Student: The target is an archaeal type II toxin-antitoxin system PemK/MazF family toxin: MGVFKEGDIVIGKVSFADSHIFKIRPTLIIVERFTSNDFVVLYITKTSYSDEYSIPIYANDIETGHIKYIPSYVRVNKPHILPRNKLYNKVAELKEEKMKQITEVWEKYRE

The starting nanobody is: QVKLQESGGGLVQPGGSLRLSCASSVPLSSFIYMGWYRQAPGKQRELVAGIDIYGDIDYADSVKGRFTISRDDAKNTVFLQMNSLTTEDTAVYYCNAFNGEDEDADEYWGQGTQVTVSS

A model of the two together, with the target as the first chain:
């Protein structure tokens, strides 16, 4: 198992509570929660939504690695909590400046 | 091109056993999650069993204790051992796998194999 941190884009298994329905998709780690030993992640999608919740990721926003679709979109209104064993391959890492942008927008919509 | 091919389906009496196989055209290490779904007439496709790259296994509640998923990396094959079959297990069984790069573009399905449990 690899070590994951905030700013990593990691393939995750996102389940709906108490069901066998899940999606396996790229996710952005926005918070590592040390006390509960899990991560808060945001969905990444290739679909462009015309709303205030989508932040595009361009090639210049990536520090290391690669994502399949450029641009892809982080959905700041789609947080999930995932334990480490639901995170698989790290595929990319965002630049620090991009992470600041995303985190600031996400903080506005936290409730 | 990734191809998944199921085999091992057929007609079996209640209480019987079958072993399904899913052969992959690429190494199983190419996938982060693979498994079996089934669809009975007039019902939604449902997960039966799955295994991830960590070896963690999901089973549907209705098959726990009767079905076993396993993999043979050397043969690029995933198996579903089905024991104590009932008529409720009658369905088309599909092999499924994810390589995990994109939620829709990186999902692969086999064509399905029919399992019929009948007296």
């Amino acid at each position: 198992m690899g070590v994951f941190k905030e700013g990593d884009i990691v393939i995750g298994k996102v389940s709906f509570a108490d069901s066998h329905i899940f999606k396996i998709r790229p996710t952005l780690i926005i918070v590592e929660r040390f006390t509960s030993n899990d991560f808060v992640v945001l969905y990444i999608t290739k679909t462009s939504y015309s709303d205030e919740y989508s932040i595009p990721i361009y090639a210049n926003d990536i520090e290391t690695g690669h994502i399949k679709y450029i641009p892809s979109y982080v959905r700041v209104n789609k947080p999930h909590i995932l334990p480490r064993n639901k995170l698989y391959n790290k595929v990319a890492e965002l630049k620090e400046e991009k992470m600041k942008q995303i985190t600031e927008v996400w903080e506005k919509y936290r409730e | 091109q990734v191809k998944l091919q199921e085999s091992g389906g057929g007609l079996v009496q209640p209480g019987g056993s079958l072993r399904l196989s899913c052969a992959s055209s690429v190494p199983l290490s190419s996938f982060i999650y693979m498994g079996w779904y089934r669809q009975a007439p007039g019902k939604q496709r449902e997960l039966v069993a799955g295994i991830d790259i960590y070896g963690d296994i999901d089973y549907a509640d209705s098959v726990k204790g009767r079905f076993t998923i396993s993999r043979d990396d050397a043969k690029n094959t995933v198996f579903l051992q089905m024991n104590s079959l009932t008529t409720e297990d009658t369905a088309v069984y599909y092999c499924n796998a994810f390589n995990g790069e994109d939620e829709d573009a990186d999902e692969y399905w086999g064509q399905g194999t029919q399992v019929t449990v009948s007296s």

Tutor: Every structure and every gain, loss or tie discussed here is computed rather than measured.

Student: Numbering sequentially, binder Phe98 in CDR3 rests on target Ile24, and Gly100 grazes target Ile11. How would p.Phe98Asp + p.Gly100Val change the interaction?

Tutor: It would weaken it greatly, with no reliable pose predicted. A charge beside hydrophobic Ile24 is a plausible cause, though this pair cannot show that.

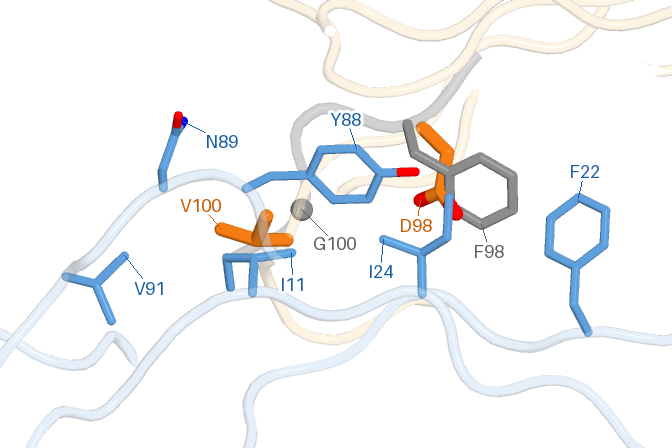
p.Phe98Asp + p.Gly100Val overlaid on the earlier pose near target Ile11 and Ile24, with old side chains gray, new ones orange and target residues blue. These views use one predicted model apiece and draw its polar contacts as dashes; the description keeps to bonds found in a majority of the models.

Student: Tyr59 brushes target His20, and Asp102 lies against target Tyr69. Is p.Tyr59Thr + p.Asp102Leu a weaker or stronger partner?

Tutor: Apparently neither, as modelled. Thr59 makes no lasting contact, Leu102 meets target Lys68, and framework Leu47 reaches target Phe22. Neither original side chain seems essential.

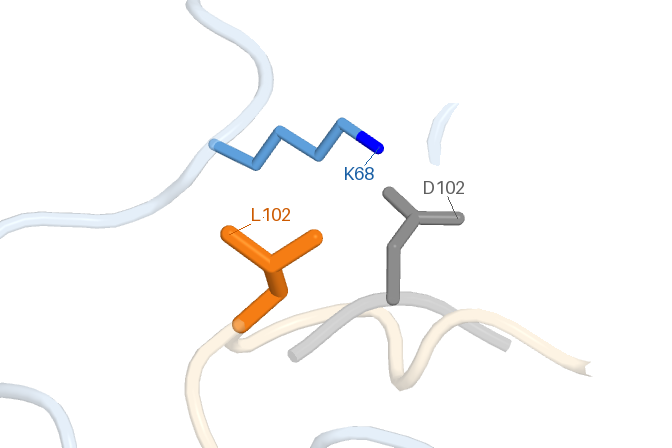
p.Asp102Leu beside target Lys68, with the old binder overlaid on the new pose.

Student: Ile32 in CDR1 sits against target Ile11 and Tyr88. Could p.Ile32Phe cost the binder some grip?

Tutor: Yes, the predicted grip loosens. The ring adds target Ile24 and Asn89, but binder Asp52 and Tyr54 lose their hydrogen bonds to target Tyr88 and Arg84. Its bulk probably displaces CDR2.

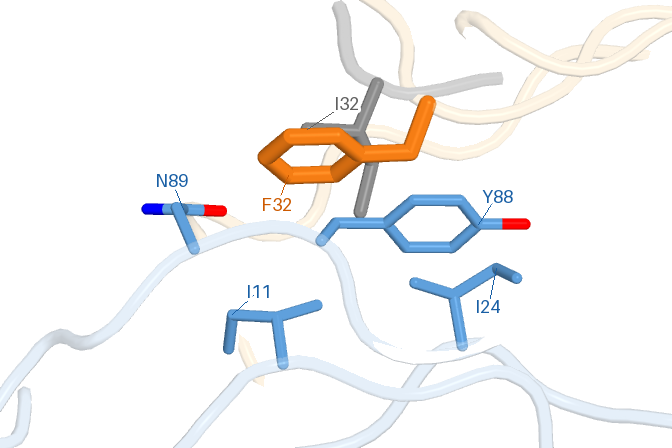
p.Ile32Phe among target Ile11, Ile24, Tyr88 and Asn89.

Student: Tyr33 covers target Phe22 and Ile24, and Asp58 forms a salt bridge with target Lys13. Is p.Tyr33Trp + p.Asp58Tyr predicted to strengthen or weaken binding?

Tutor: To weaken it sharply, leaving no trustworthy pose. The larger ring may not fit, the lost charge pair may matter, or both.

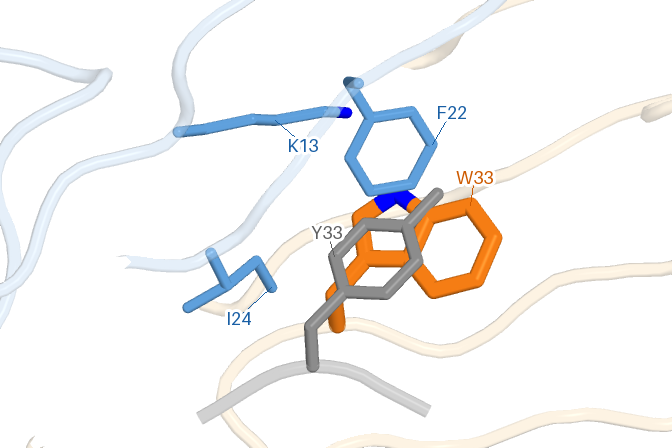
p.Tyr33Trp near target Lys13, Phe22 and Ile24.

Student: Asp104 only skims target Lys46. Compared with the current lead, does p.Asp58Tyr + p.Asp104Gln improve binding?

Tutor: No, predicted binding declines steeply, again without a dependable pose. Both this mutant and the previous one remove Asp58, which implicates its salt bridge without isolating it.

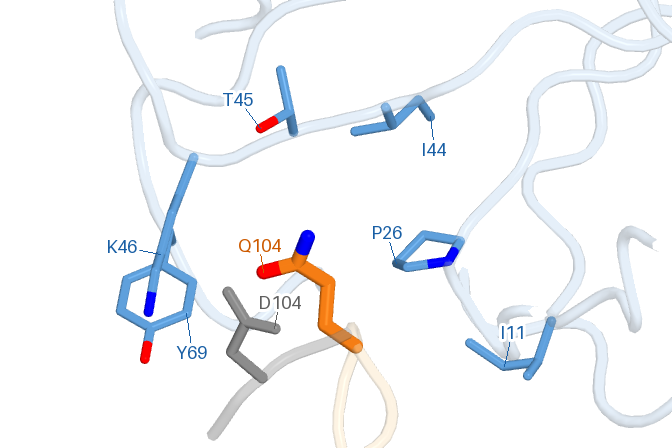
p.Asp104Gln overlaid on the earlier pose near target Pro26, Lys46 and Tyr69.

Student: Returning to CDR1's hydrophobic contacts, how would p.Ile32Phe + p.Tyr33Lys change the interaction?

Tutor: It would weaken it severely, and no convincing pose is computed. Phe32 alone does less harm, so Lys33 likely adds damage by putting a positive charge near target Phe22, Ile24 and Lys13.

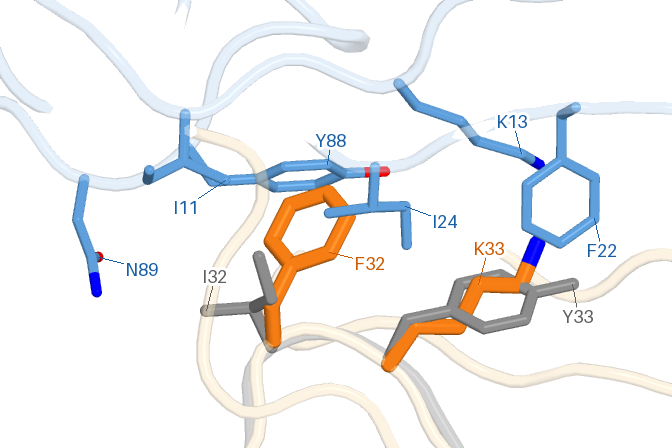
p.Ile32Phe + p.Tyr33Lys overlaid on the earlier pose near target Lys13, Phe22, Ile24 and Tyr88.

Student: With Phe98 lying on target Ile24, is p.Phe98Tyr a weaker or stronger partner?

Tutor: Neither, in the prediction. Tyr98 keeps that contact, and binder Ala105 joins it. The ring seems to be what counts, and the starting design remains the current lead.

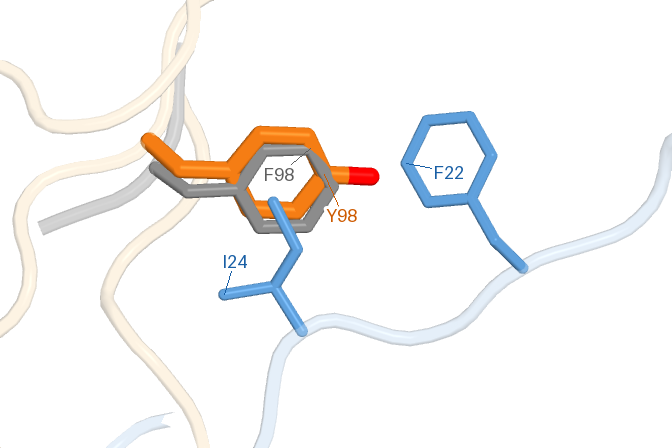
p.Phe98Tyr near target Phe22 and Ile24.

Student: Tyr54 touches target Met1, Asn85 and Tyr88, and hydrogen-bonds to Arg84 and the Leu87 backbone. Binder Asp106 pairs with target Lys68. Could p.Tyr54Gln + p.Asp106Trp cost some grip?

Tutor: Yes, the modelled grip loosens drastically, and no credible pose remains. Glutamine lacks tyrosine's broad ring and tryptophan lacks aspartate's charge; either could be responsible.

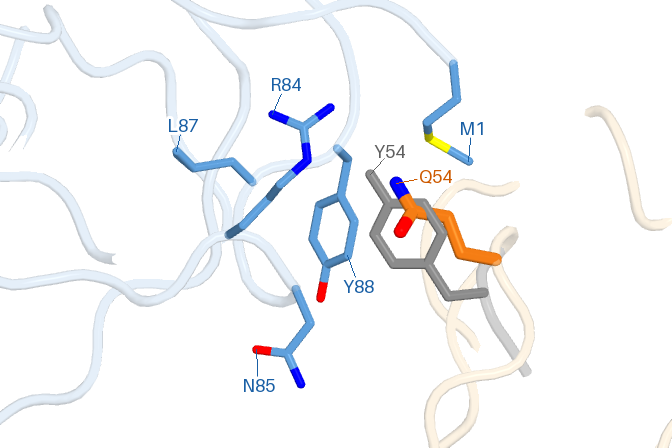
p.Tyr54Gln near target Met1, Arg84, Asn85, Leu87 and Tyr88.

Student: Gly100 hardly reaches target Ile11. Is p.Gly100Val alone predicted to strengthen or weaken binding?

Tutor: To strengthen it, making this the current lead. Val100 nestles against target Ile11 and Asn89, and Ala105 meets target Ile24. Valine probably fills space that glycine leaves empty, which points to Asp98 as the first mutant's problem.

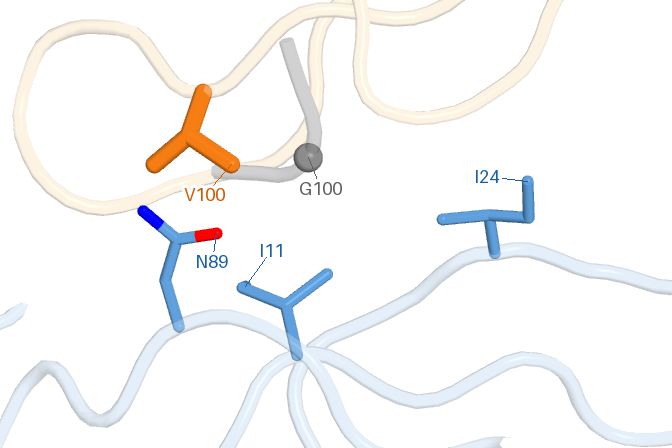
p.Gly100Val near target Ile11, Ile24 and Asn89.

Student: Asp102 now leans on target Lys68, which also pairs with Asp106. Does p.Asp102Asn + p.Asp106Glu improve on the current lead?

Tutor: Yes, predicted binding improves, and both mutations are kept. Asn102 only grazes Lys68, while Glu106 preserves the salt bridge. Longer reach or less crowding of negative charge may help, but the contacts don't settle it.

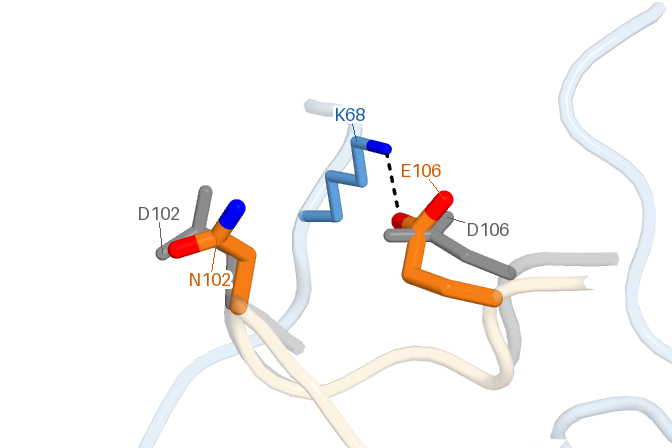
p.Asp102Asn + p.Asp106Glu around target Lys68.

Student: Phe98 still rests on target Ile24. How would p.Phe98Ala change the interaction?

Tutor: It is predicted to weaken it greatly. Ala98 has no steady contact; a methyl group is presumably too short to replace either aromatic ring.

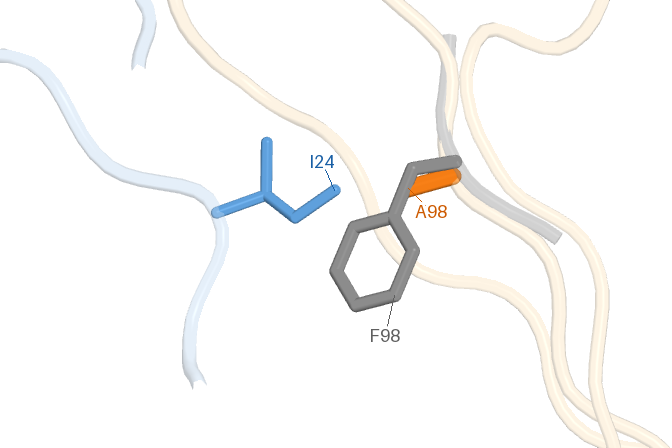
p.Phe98Ala beside target Ile24.

Student: Ile53 touches target Tyr88, and Ala105 touches target Ile24. Is p.Ile53Leu + p.Ala105Phe a weaker or stronger partner?

Tutor: Much weaker, the prediction suggests. Leu53 keeps Tyr88, while Phe105 lands on target Ile11 and Pro26, which binder Val100 and Asp104 respectively lose. The ring may crowd out its neighbours, though Leu53 could contribute.

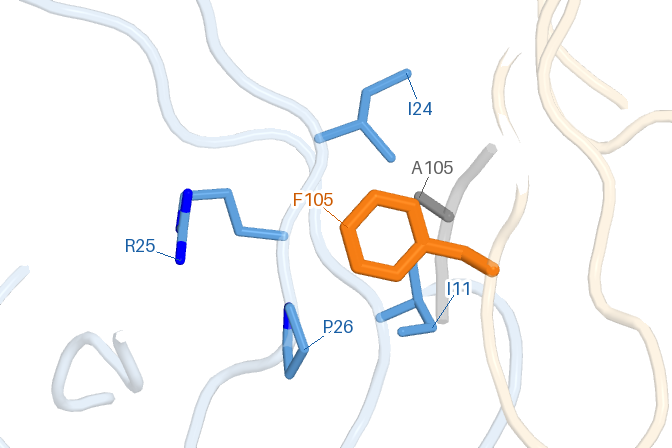
p.Ala105Phe near target Ile11, Ile24, Arg25 and Pro26.

Student: Asp56 hydrogen-bonds to target Asn85, and Glu103 now lies against target His66 and Val91. Could p.Asp56Ser + p.Glu103Gly cost some grip?

Tutor: No, the predicted grip tightens greatly, giving a new current lead. Ser56 and Gly103 make only glancing contacts, but binder Asn102 gains a backbone-to-backbone hydrogen bond with target Lys68. Glycine may let the loop settle closer, although Ser56's share is unknown.

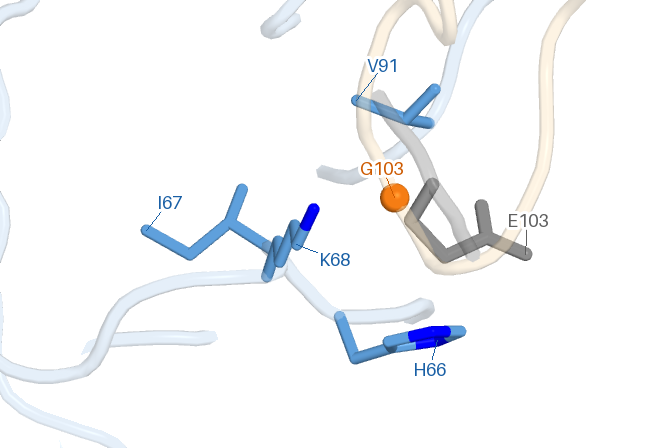
p.Glu103Gly near target His66, Ile67, Lys68 and Val91.

Student: Gly103 skims target Pro26, His66, Ile67, Lys68 and Val91, while Ala105 sits on target Ile24. Is p.Gly103Asp + p.Ala105Tyr predicted to strengthen or weaken binding?

Tutor: To weaken it considerably. Asp103 touches Val91, and Tyr105 reaches target Ile11, Pro26 and Lys68, adding a backbone hydrogen bond. However, Asn102's backbone bond and Asp104's contact with Pro26 disappear, so the extra bulk probably distorts the loop.

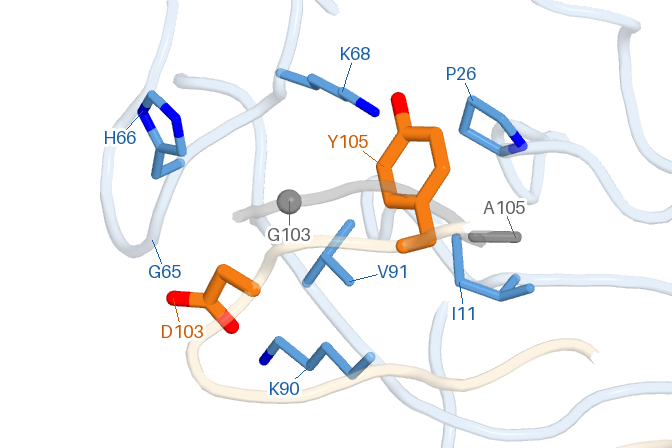
p.Gly103Asp + p.Ala105Tyr near target Ile11, Pro26, Lys68 and Val91.

Student: Asp52 lies against target Tyr88 and hydrogen-bonds to it. With Gly103 again replaced, does p.Asp52Asn + p.Gly103Ser improve on the current lead?

Tutor: No, computed binding declines. Asn52 keeps Tyr88 and adds a bond to the target's Asn85 backbone, and Ser103 bonds to target His66. Yet Asn102 again loses its backbone bond, which may outweigh those gains.

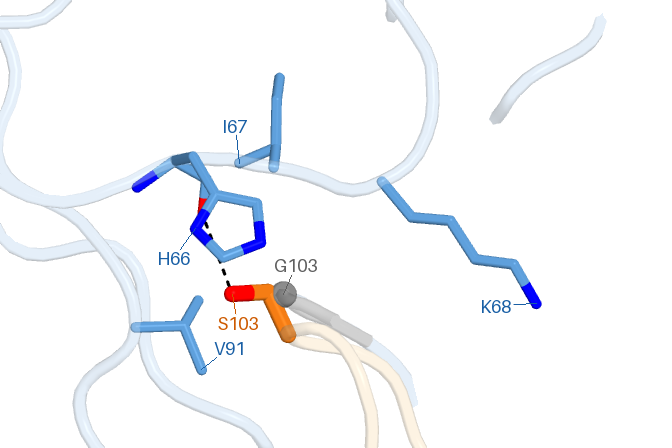
p.Gly103Ser near target His66, Ile67, Lys68 and Val91.

Student: Ile32 now contacts just target Tyr88. How would p.Ile32Gln change the interaction?

Tutor: It would be expected to weaken it. Gln32 keeps Tyr88 and hydrogen-bonds to target Asn89, but that may not repay stripping water from an amide. With phenylalanine also worse, this spot seems to suit a compact hydrophobic residue.

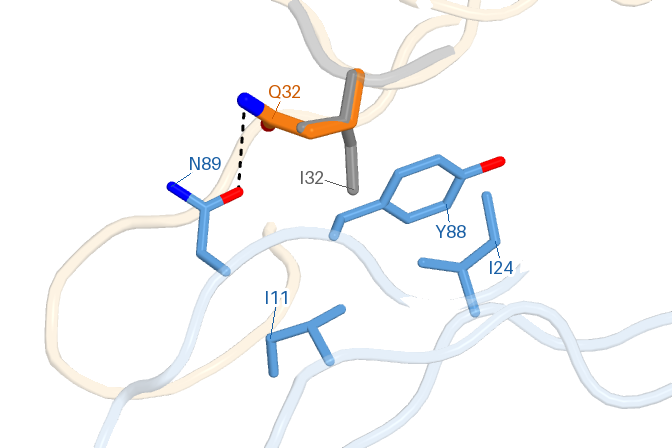
p.Ile32Gln among target Ile11, Ile24, Tyr88 and Asn89.

Student: Gly103 lightly touches the target around His66, and Glu106 pairs with target Lys68. Is p.Gly103Pro + p.Glu106Tyr a weaker or stronger partner?

Tutor: Far weaker, as modelled. Pro103 presses on target His66, Ile67, Lys68 and Val91, but Asn102's backbone bond vanishes, and Tyr106 reduces the salt bridge to a hydrogen bond. Both rigidity and lost charge could hurt.

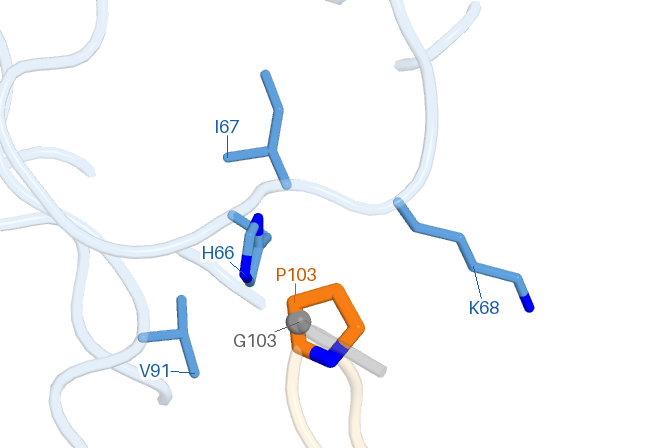
p.Gly103Pro near target His66, Ile67, Lys68 and Val91.

Student: Phe98 covers target Ile24, and Asp104 lies against target Pro26 and Lys68. Could p.Phe98Ala + p.Asp104Asn cost some grip?

Tutor: Yes, the predicted grip loosens. Ala98 loses Ile24, and Asn104 retains only Lys68. New hydrogen bonds to target His20 and Lys68 may soften the loss, but the missing ring is the likely cause, given its earlier removal.

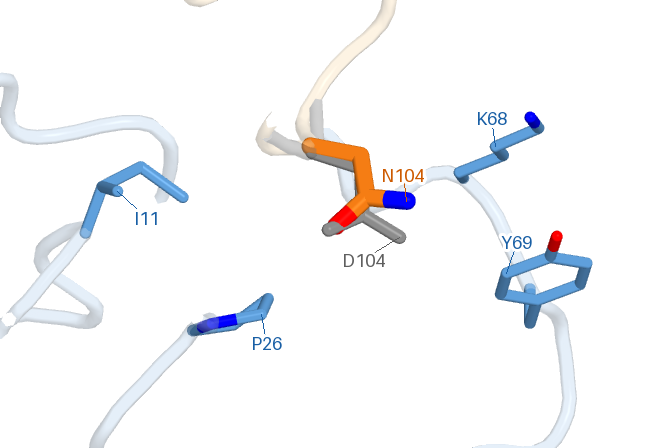
p.Asp104Asn near target Ile11, Pro26, Lys68 and Tyr69.

Student: Which design comes out best?

Tutor: The one carrying p.Asp56Ser + p.Gly100Val + p.Asp102Asn + p.Glu103Gly + p.Asp106Glu, predicted to bind far better than the start: QVKLQESGGGLVQPGGSLRLSCASSVPLSSFIYMGWYRQAPGKQRELVAGIDIYGSIDYADSVKGRFTISRDDAKNTVFLQMNSLTTEDTAVYYCNAFNVENGDAEEYWGQGTQVTVSS

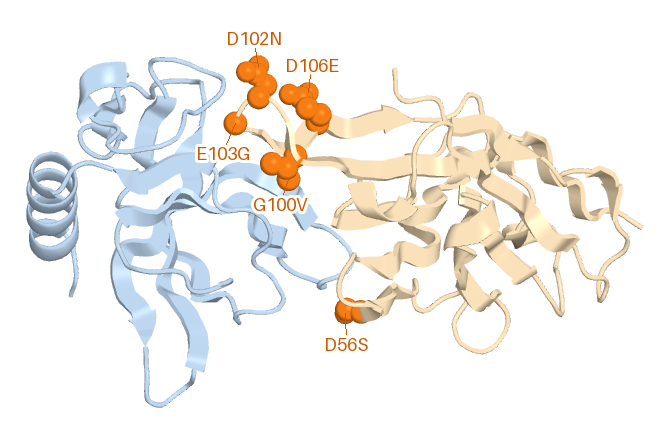
The final complex, with the target pale blue, the binder pale orange and the changed side chains as orange spheres.

Student: What does this target want from a binder?

Tutor: The predictions favor hydrophobic cover for its strands: aromatic rings at binder positions 33 and 98 over target Phe22 and Ile24, and valine at 100 against target Ile11. Around target Tyr88, they favor compact Ile32 alongside Asp52, Ile53 and Tyr54, with hydrogen bonds to Tyr88, Arg84 and the Leu87 backbone.

They also favor acids at 58 and 106 facing target Lys13 and Lys68, and small residues at 103 and 105, with Gly103 apparently allowing Asn102's backbone to meet Lys68. Most of these preferences rest on paired mutations; those at 32, 98 and 100 are the best isolated. They argue against losing the ring at 98, removing either salt bridge, or adding bulk at 32, 103 or 105, where new contacts come at the expense of existing hydrogen bonds or packing.